# Replacements in an antibody Fv modelled against a Carnobacterium SprT-like protein

Target, a SprT-like family protein from Carnobacterium: MSYKSRKRKSEYRKKTQLFYNLVRQSREWAISQYGVKIDISIFLNSKKTDSLLKNNQSGYILSSSEDVPKKIVISKEFLEKNKPIDIQAIIQHEFLHYIGWKLDKGFDDGDEWFENQLARNLLYSNYNIFLNYALLS

Starting Fv: VH: EVQLVQSGAEVKKPGASVKVSCKASGYIPLGSVFHWVRQAPGQGLEWIGGIGYANGTTIYRRKFQGRVTMTADTSTSTVYMELSSLRSEDTAVYYCARMEQLALFYWGQGTLVTVSS VL: DVQVTQSPSSLSASVGDRVTITCRSSQSISDSDGDNYLSWYLHKPGKAPQLLIYEASNRASGVPDRFSGSGSGTDFTLTISSLQPEDFATYYCMQMSKSPLTFGQGTKVEIK

The predicted pose of the binder on its target:
């Protein structure tokens, strides 16, 4: 194994560790703000192997046929291309879907409760571009 | 246990700038949001703006847009508010607050800023 | 902007009295799931403000149960069931439904 190959593996492990540290901190955020424990699995998947990761999609939440959340997935490609603070925001966004489901709120993109929580947490909306723009301006 | 400790009182001349710091002594989840609120003498509480602790996203009350800058430094657990082009009506106690339970739960002790000739 | 108006602006009361403060917003600060984006704060001179009630009716941790909040839509109430010596302060409501966040003008509760 070459020096360059060992260095790339070391950097990948550091970035993966950073991701799981951000997940841990986001679980703590969910408890502190909403009183909700995120007790489903969070995965880091590549667009190459996960067909549910569409173009431009940074993550998703997957539910069973009974609409029970089963897992959250974050894009490996998004992690590689973006700053840690942007990764944190996407994790929080996906966690808000689970939080809303747990609290029996409108938890889908575009639902009033969900969009209000994005605004209160200064998070970007996938659905309400004008709201995001107004918060930032 | 969370405590927010603000920088000390400041006296400024009109036209100057002031930068107030707010340092947390406890753990801050990176998704936290901080807000700045002021109270001028004899007045009520007035919201200035807010900042996402980790992502640096800001929102400012329109009357302060162009004069206020909020920043965060996660390596020192500190958020800052800088107000420029100071006037006498900017004399106030400035508070930082951290959102918890979707409200302003943790508050700094306040920083008196006095603007006088 | 959402305006929030408190009533009364001030009041005089004795220890043991029941105190009621109202907060009215210029537009609804509730959502379709029934969440109310209103909080109540206590403020004493020389001290930091203290959160009492969040989301209209939930007591913040550490707040005595003599404090209660109620209301929805545009009309909200803070009640102190039996006023204590430490409760003489100025009280503020704040809406967090829409930017900018806005406080009521405050209600000063004074000892009679």
């Amino acid at each position: 194994m070459s020096y360059k190959s060992r260095k790339r593996k070391s950097e990948y492990r550091k970035k993966t560790q950073l991701f799981y540290n951000l997940v841990r901190q986001s679980r703590e955020w969910a408890i502190s703000q909403y009183g909700v424990k995120i007790d489903i699995s969070i995965f880091l998947n590549s667009k190459k192997t996960d067909s549910l990761l569409k173009n431009n999609q940074s993550g998703y939440i997957l539910s069973s046929s009974e609409d029970v959340p089963k897992k959250i997935v974050i894009s490996k490609e998004f992690l590689e291309k973006n700053k840690p603070i942007d990764i944190q925001a996407i994790i929080q966004h996906e966690f808000l879907h689970y939080i809303g489901w747990k609290l029996d709120k409108g938890f889908d993109d575009g639902d009033e409760w969900f969009e209000n929580q994005l605004a209160r947490n200064l998070l970007y909306s996938n659905y309400n571009i004008f709201l995001n723009y107004a918060l930032l301006s | 246990e969370v405590q927010l400790v603000q920088s000390g009182a400041e006296v400024k001349k009109p036209g100057a700038s002031v930068k107030v710091s707010c340092k947390a002594s406890g753990y801050i989840p990176l998704g936290s949001v901080f807000h700045w609120v002021r109270q001028a003498p004899g007045q009520g509480l007035e919201w200035i703006g807010g900042i996402g602790y980790a992502n640096g996203t800001t929102i400012y009350r329109r009357k302060f847009q162009g004069r206020v800058t909020m920043t965060a430094d996660t390596s020192t657990s500190t958020v800052y508010m800088e107000l420029s082009s100071l006037r006498s009506e900017d004399t106030a106690v400035y508070y930082c607050a951290r959102m918890e339970q979707l409200a302003l739960f943790y508050w700094g002790q306040g920083t008196l800023v006095t603007v006088s000739s | 902007d959402v305006q929030v108006t408190q009533s009364p602006s001030s009041l005089s009361a004795s220890v043991g009295d029941r105190v009621t403060i109202t907060c009215r917003s210029s537009q609804s600060i509730s959502d379709s799931d029934g969440d109310n984006y209103l909080s109540w704060y206590l403020h004493k001179p020389g001290k930091a403000p203290q959160l009492l009630i969040y989301e209209a009716s939930n007591r913040a941790s550490g707040v005595p149960d003599r404090f209660s909040g109620s209301g929805s839509g545009t009309d909200f109430t803070l009640t102190i069931s039996s006023l204590q010596p430490e409760d003489f302060a100025t009280y503020y409501c704040m809406q967090m439904s829409k930017s900018p966040l806005t406080f009521g003008q405050g209600t000063k509760v004074e000892i009679k």

The site was mostly helical. The heavy chain (HC) met target Gln25 through Tyr34 and Arg120 through Leu122, while the light chain (LC) reached a polar patch around Lys105, Glu112 and Gln117. Binder residues are prefixed HC or LC and numbered sequentially along each chain; unprefixed residues belong to the target. All structures and binding outcomes were predicted rather than measured.

## Mutant 1

Carrying HC Glu100 to Ser and LC Ser99 to Phe, the modelled complex appeared more stable than the starting one. HC Ser100 hydrogen-bonded to the backbone of target Ser32, a residue the glutamate had also bonded. LC Phe99 brought a previously idle CDR-L3 position against Ala119, Leu122 and Leu131, plausibly burying nonpolar surface. Both replacements entered the template, the best design so far.

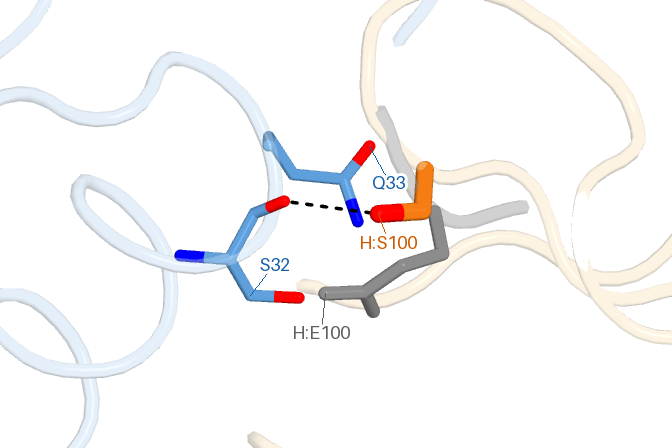
HC Glu100 to Ser (old side chain gray, new orange) beside target Ser32 and Gln33 (blue). The close-ups each come from a single predicted structure, whose polar contacts are dashed; a bond that most other predictions lack is treated as absent in the text.

## Mutant 2

HC Asn55 to Tyr and LC Asp31 to Tyr produced looser predicted binding than the template. HC Tyr55 reached beyond Ile85 to hydrogen-bond with Gln92 and the Ala89 backbone. LC Tyr31 kept Glu112 and added Asn116, while nearby LC Asp33 lost its bond to Gly106. The contacts, mostly gains, did not explain the decline.

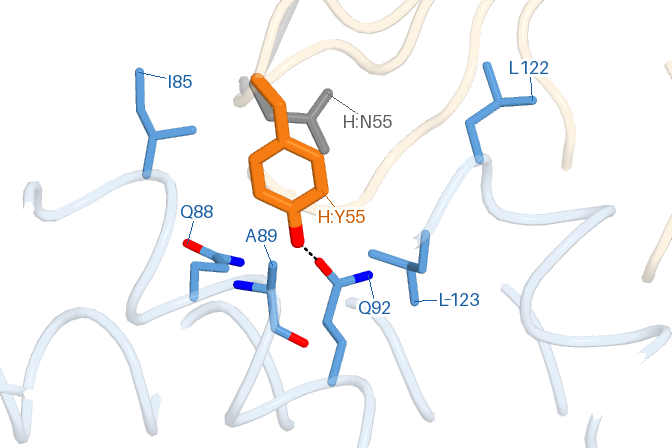
HC Asn55 to Tyr among target Ile85, Gln88, Ala89 and Gln92.

## Mutant 3

The predicted effect of HC Ala54 to Phe and LC Asp33 to Asn on binding was a reduction. The alanine had only grazed Ile85, whereas the ring covered Leu22, Pro84, Ile85 and Gln88. LC Asn33 stayed against Lys105 but gave up the Gly106 backbone bond and a negative charge beside that lysine, possibly outweighing the new packing.

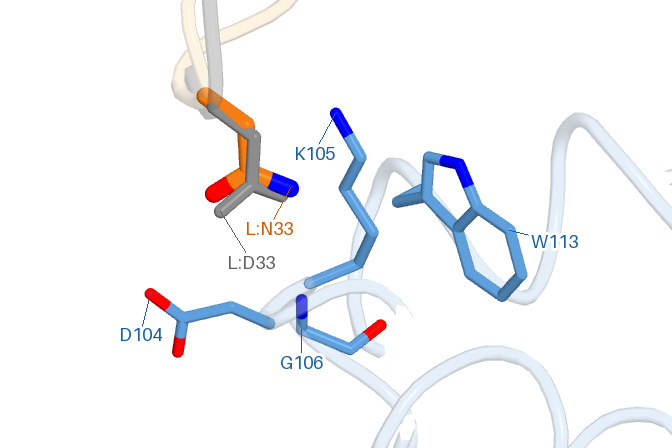
LC Asp33 to Asn near target Asp104, Lys105, Gly106 and Trp113.

## Mutant 4

For HC Val33 to Leu and LC Tyr37 to Phe, predicted binding was far lower, and no reliable pose emerged. The valine had rested on Asn121 and Leu122; the tyrosine had hydrogen-bonded to Asn116 and Gln117. Either leucine's different shape or the missing hydroxyl could have been responsible.

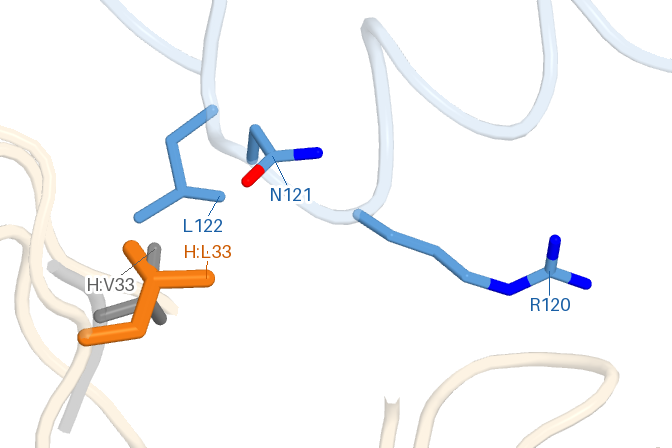
HC Val33 to Leu beside target Arg120, Asn121 and Leu122.

## Mutant 5

In short, HC Gly31 to Leu with HC Gly52 to Leu was predicted to bind worse. HC Leu31 traded a backbone bond to Trp29 for packing on Ser26, Trp29, Gln88 and Gln92, and HC Leu52 firmed a faint Leu122 contact. HC Tyr27 and HC Pro29 lost their packing, suggesting that the bulk displaced CDR-H1.

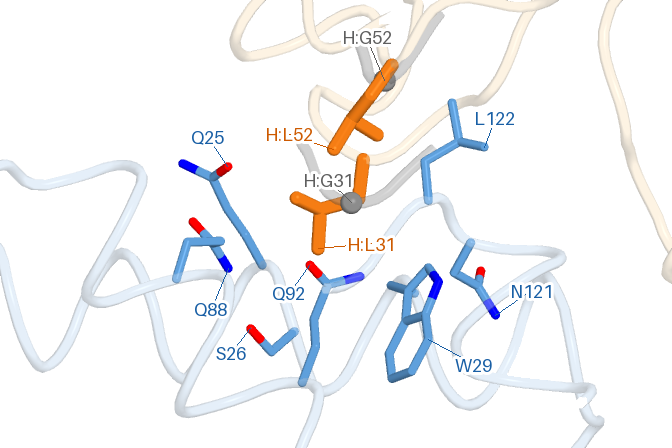
HC Gly31 to Leu and HC Gly52 to Leu near target Trp29, Gln88, Gln92 and Leu122.

## Mutant 6

With LC Ser30 to His and LC Ser32 to His, the modelled interface was about as favorable as the template's, and neither was kept. LC His30 found no lasting partner where serine had skimmed Glu112. LC His32 held Glu112 through its backbone alone, so the serine's side-chain bond seemed dispensable.

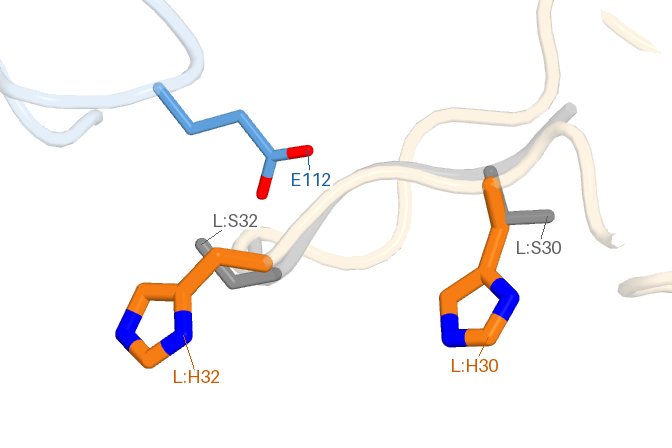
LC Ser30 to His and LC Ser32 to His beside target Glu112.

## Mutant 7

Carrying LC Ser32 to Tyr and LC Phe99 to Leu, the predicted complex appeared far less stable than the template, and its geometry was uncertain. Tyrosine may have fitted poorly where serine had bonded to Glu112, or leucine may have covered Ala119, Leu122 and Leu131 less fully than the ring.

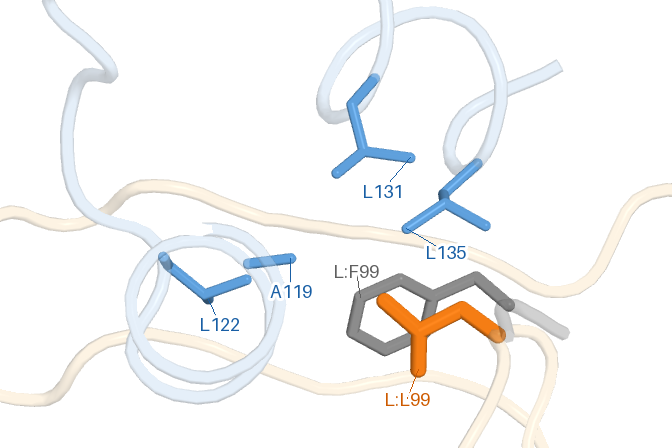
LC Phe99 to Leu near target Ala119, Leu122, Leu131 and Leu135.

## Mutant 8

HC Ala54 to Phe and LC Leu101 to Tyr produced tighter predicted binding, and both joined the template. HC Phe54 again spread over Leu22, Pro84, Ile85 and Gln88, a largely nonpolar patch suited to a ring. LC Tyr101 brushed Arg120, where leucine had made no lasting contact. Mutant 3 shared the phenylalanine, so the partner replacements accounted for the difference, leaving the ring's own contribution unresolved.

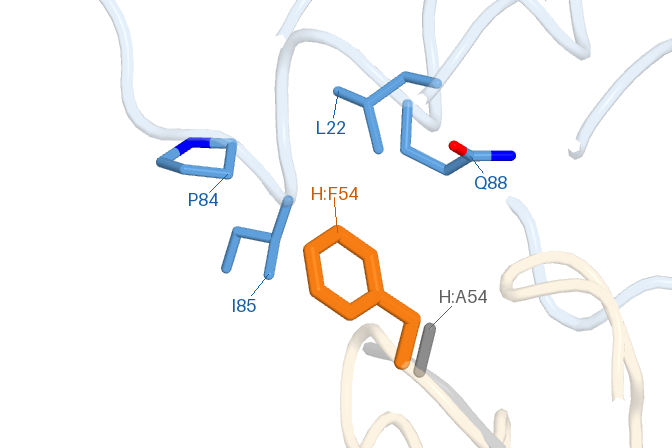
HC Ala54 to Phe among target Leu22, Pro84, Ile85 and Gln88.

## Mutant 9

The computed effect of HC Tyr27 to His and HC Val33 to Gln on binding was a large reduction, with no dependable pose. The shorter histidine may have missed the tyrosine's hydrogen bonds to Gln25 and Glu28, while glutamine put a flexible, polar group where valine had met Asn121 and Leu122.

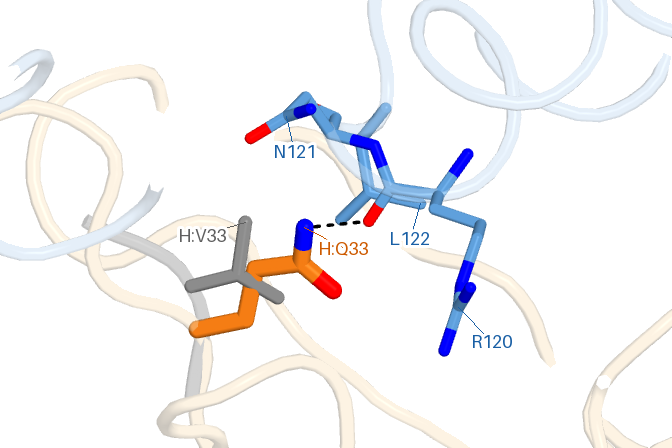
HC Val33 to Gln beside target Arg120, Asn121 and Leu122.

## Mutant 10

For HC Ser32 to Phe and HC Val33 to Ile, predicted binding was about steady, and the template stood. HC Phe32 lay against target Trp29 and Ser32, where serine had hardly reached, but HC Tyr27 and HC Pro29 lost packing on Glu28 and Trp29, respectively. Isoleucine preserved the Asn121 and Leu122 contacts, perhaps because it is β-branched like valine.

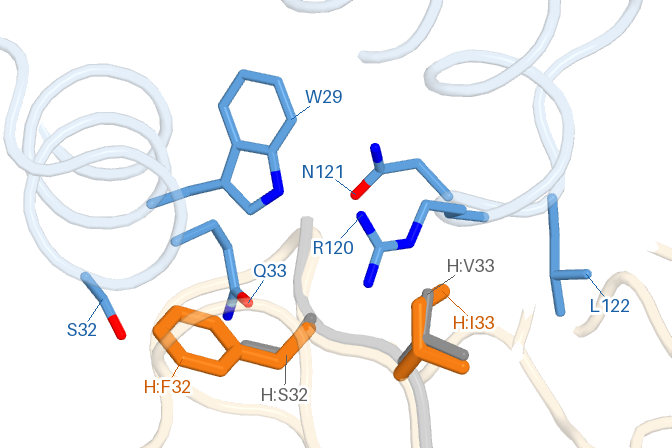
HC Ser32 to Phe and HC Val33 to Ile near target Trp29, Ser32, Asn121 and Leu122.

## Mutant 11

In brief, HC Val33 to Gln with LC Asp31 to Ile was expected to bind far worse. The Fv could not be placed confidently. Isoleucine removed a polar group beside Glu112, but a second large decline with glutamine cast suspicion on the loss of valine against Asn121 and Leu122.

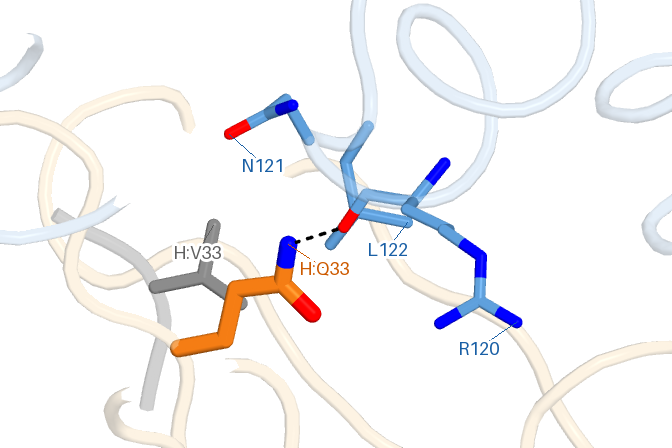
HC Val33 to Gln with target Arg120, Asn121 and Leu122.

## Mutant 12

With HC Asn55 to Asp and LC Tyr101 to Lys, the modelled interface was far poorer than the template's and ill defined. The asparagine had lightly touched Ile85, Leu122 and Leu123, and the tyrosine Arg120. A carboxylate among nonpolar residues, or a positive charge near arginine, could have been costly.

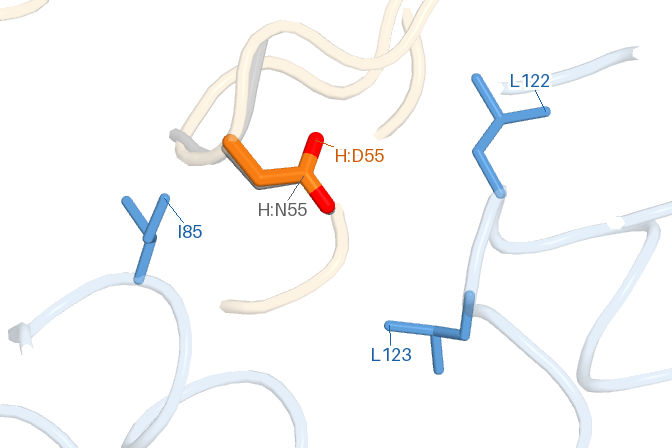
HC Asn55 to Asp, overlaid on the template's pose, near target Ile85, Leu122 and Leu123.

## Mutant 13

Carrying HC Val33 to Ser and HC Ile59 to Trp, the computed complex appeared far less stable and lacked a trustworthy pose. Serine offered less nonpolar surface to Leu122 than valine had, and tryptophan may have been too large for isoleucine's place against Leu122 and Ala134.

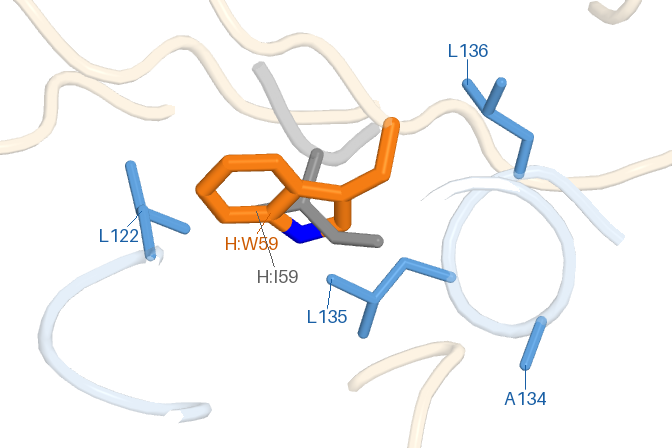
HC Ile59 to Trp near target Leu122, Ala134, Leu135 and Leu136.

## Mutant 14

HC Asn55 to Phe and HC Leu102 to Trp produced much looser predicted binding. HC Phe55 replaced glancing contacts with packing on Ile85, Gln88, Gln92 and Leu123, and HC Trp102 added Gln117 to leucine's partners Gln33, Tyr34 and Arg120. However, HC Phe54 left Leu22 and Pro84, and HC Pro29 left Trp29, suggesting that the new rings unseated existing contacts.

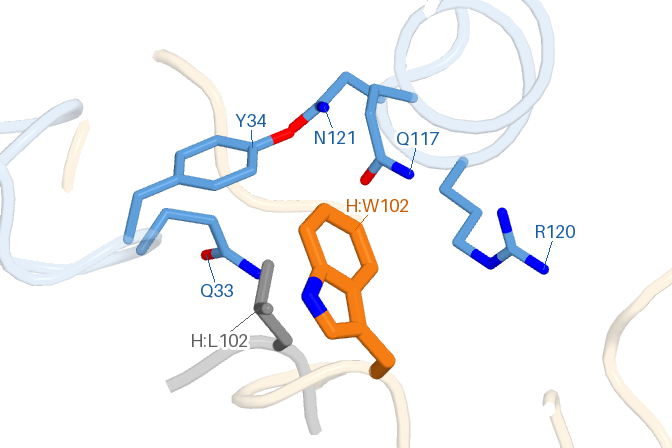
HC Leu102 to Trp among target Gln33, Tyr34, Gln117 and Arg120.

## Mutant 15

The predicted effect of HC Leu30 to Ile and HC Ile51 to Pro on binding was a steep reduction, leaving the pose unresolved. HC Leu30 had leaned on Gln25, a fit that altered branching might have spoiled. HC Ile51 had scarcely met Leu122, so any harm from proline probably came through distorting the strand entering CDR-H2.

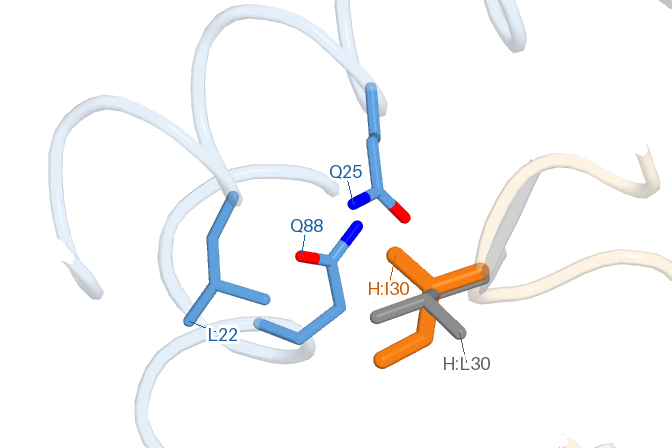
HC Leu30 to Ile near target Leu22, Gln25 and Gln88.

## Mutant 16

For HC Met99 to Glu and HC Gln101 to Leu, predicted binding was higher, and both joined the template. Methionine had bonded to Gln33 through its backbone; glutamate, a good hydrogen-bond acceptor, used its side chain instead and gave up packing on Arg120. HC Leu101 kept the backbone pairing with target Ser32 and extended it to Gln33. Together they may have seated CDR-H3 better on the helix end.

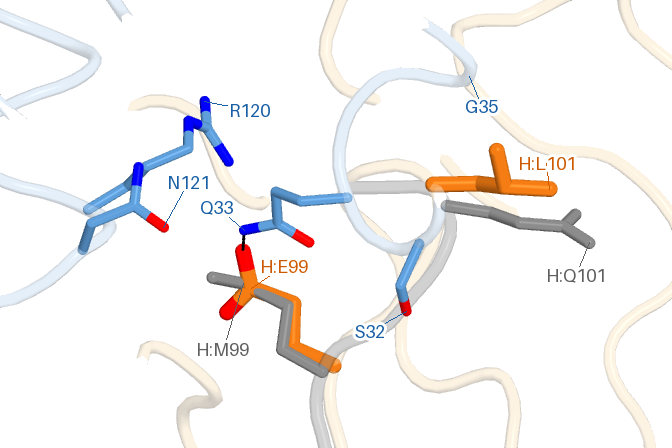
HC Met99 to Glu and HC Gln101 to Leu near target Ser32, Gln33 and Arg120.

## Mutant 17

Put briefly, HC Pro29 to Tyr with HC Gly31 to Lys was predicted to bind far worse, and no credible pose was found. Proline had rested on Glu28 and Trp29, and the glycine backbone had bonded to Trp29. Larger residues probably disturbed the loop shape behind those contacts.

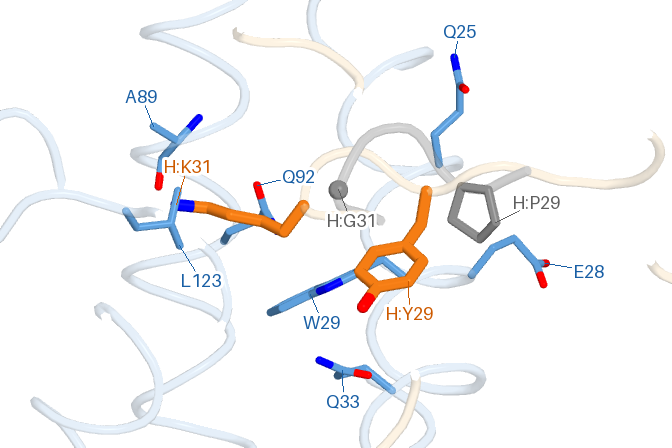
HC Pro29 to Tyr and HC Gly31 to Lys, overlaid on the template's pose, near target Glu28, Trp29 and Gln92.

## Final design and target preferences

Mutant 16 was the best design, with far better predicted binding than the start. It carried HC Phe54, HC Glu99, HC Ser100, HC Leu101, LC Phe99 and LC Tyr101.

Final Fv: VH: EVQLVQSGAEVKKPGASVKVSCKASGYIPLGSVFHWVRQAPGQGLEWIGGIGYFNGTTIYRRKFQGRVTMTADTSTSTVYMELSSLRSEDTAVYYCARESLLALFYWGQGTLVTVSS VL: DVQVTQSPSSLSASVGDRVTITCRSSQSISDSDGDNYLSWYLHKPGKAPQLLIYEASNRASGVPDRFSGSGSGTDFTLTISSLQPEDFATYYCMQMSKFPYTFGQGTKVEIK

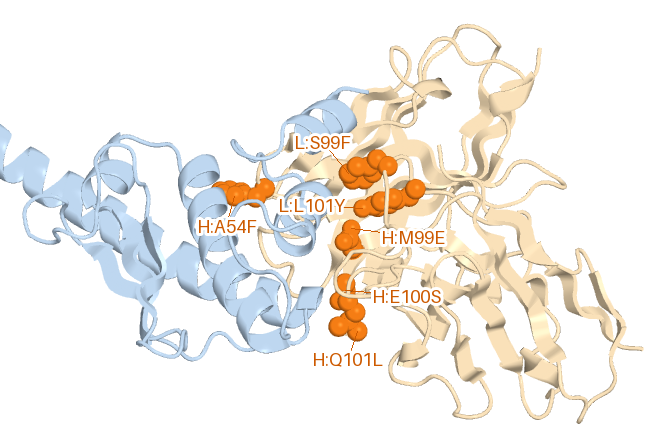
The final complex, with the target pale blue, the binder pale orange and the replaced side chains as orange spheres.

Because replacements came in pairs, preferences at single positions remained inferences. The predictions favored nonpolar cover around Leu122, supplied by a β-branched valine or isoleucine at HC 33, HC Ile59 and the ring of LC Phe99. The preferred design also laid HC Phe54 over Pro84 and Ile85, hydrogen-bonded HC 99 through 101 to target Ser32 and Gln33, and set HC Leu102 against Tyr34 and Arg120. On the polar side it retained LC Asp33 and LC Asp35 by Lys105, and LC Tyr37 bonded to Gln117.

The predictions disfavored pairs that enlarged HC Gly31, put leucine or polar residues at HC 33, introduced proline at HC 51, or replaced HC Asn55 with a ring or an acid. Added bulk often made new contacts while existing ones were lost, with no gain in predicted binding.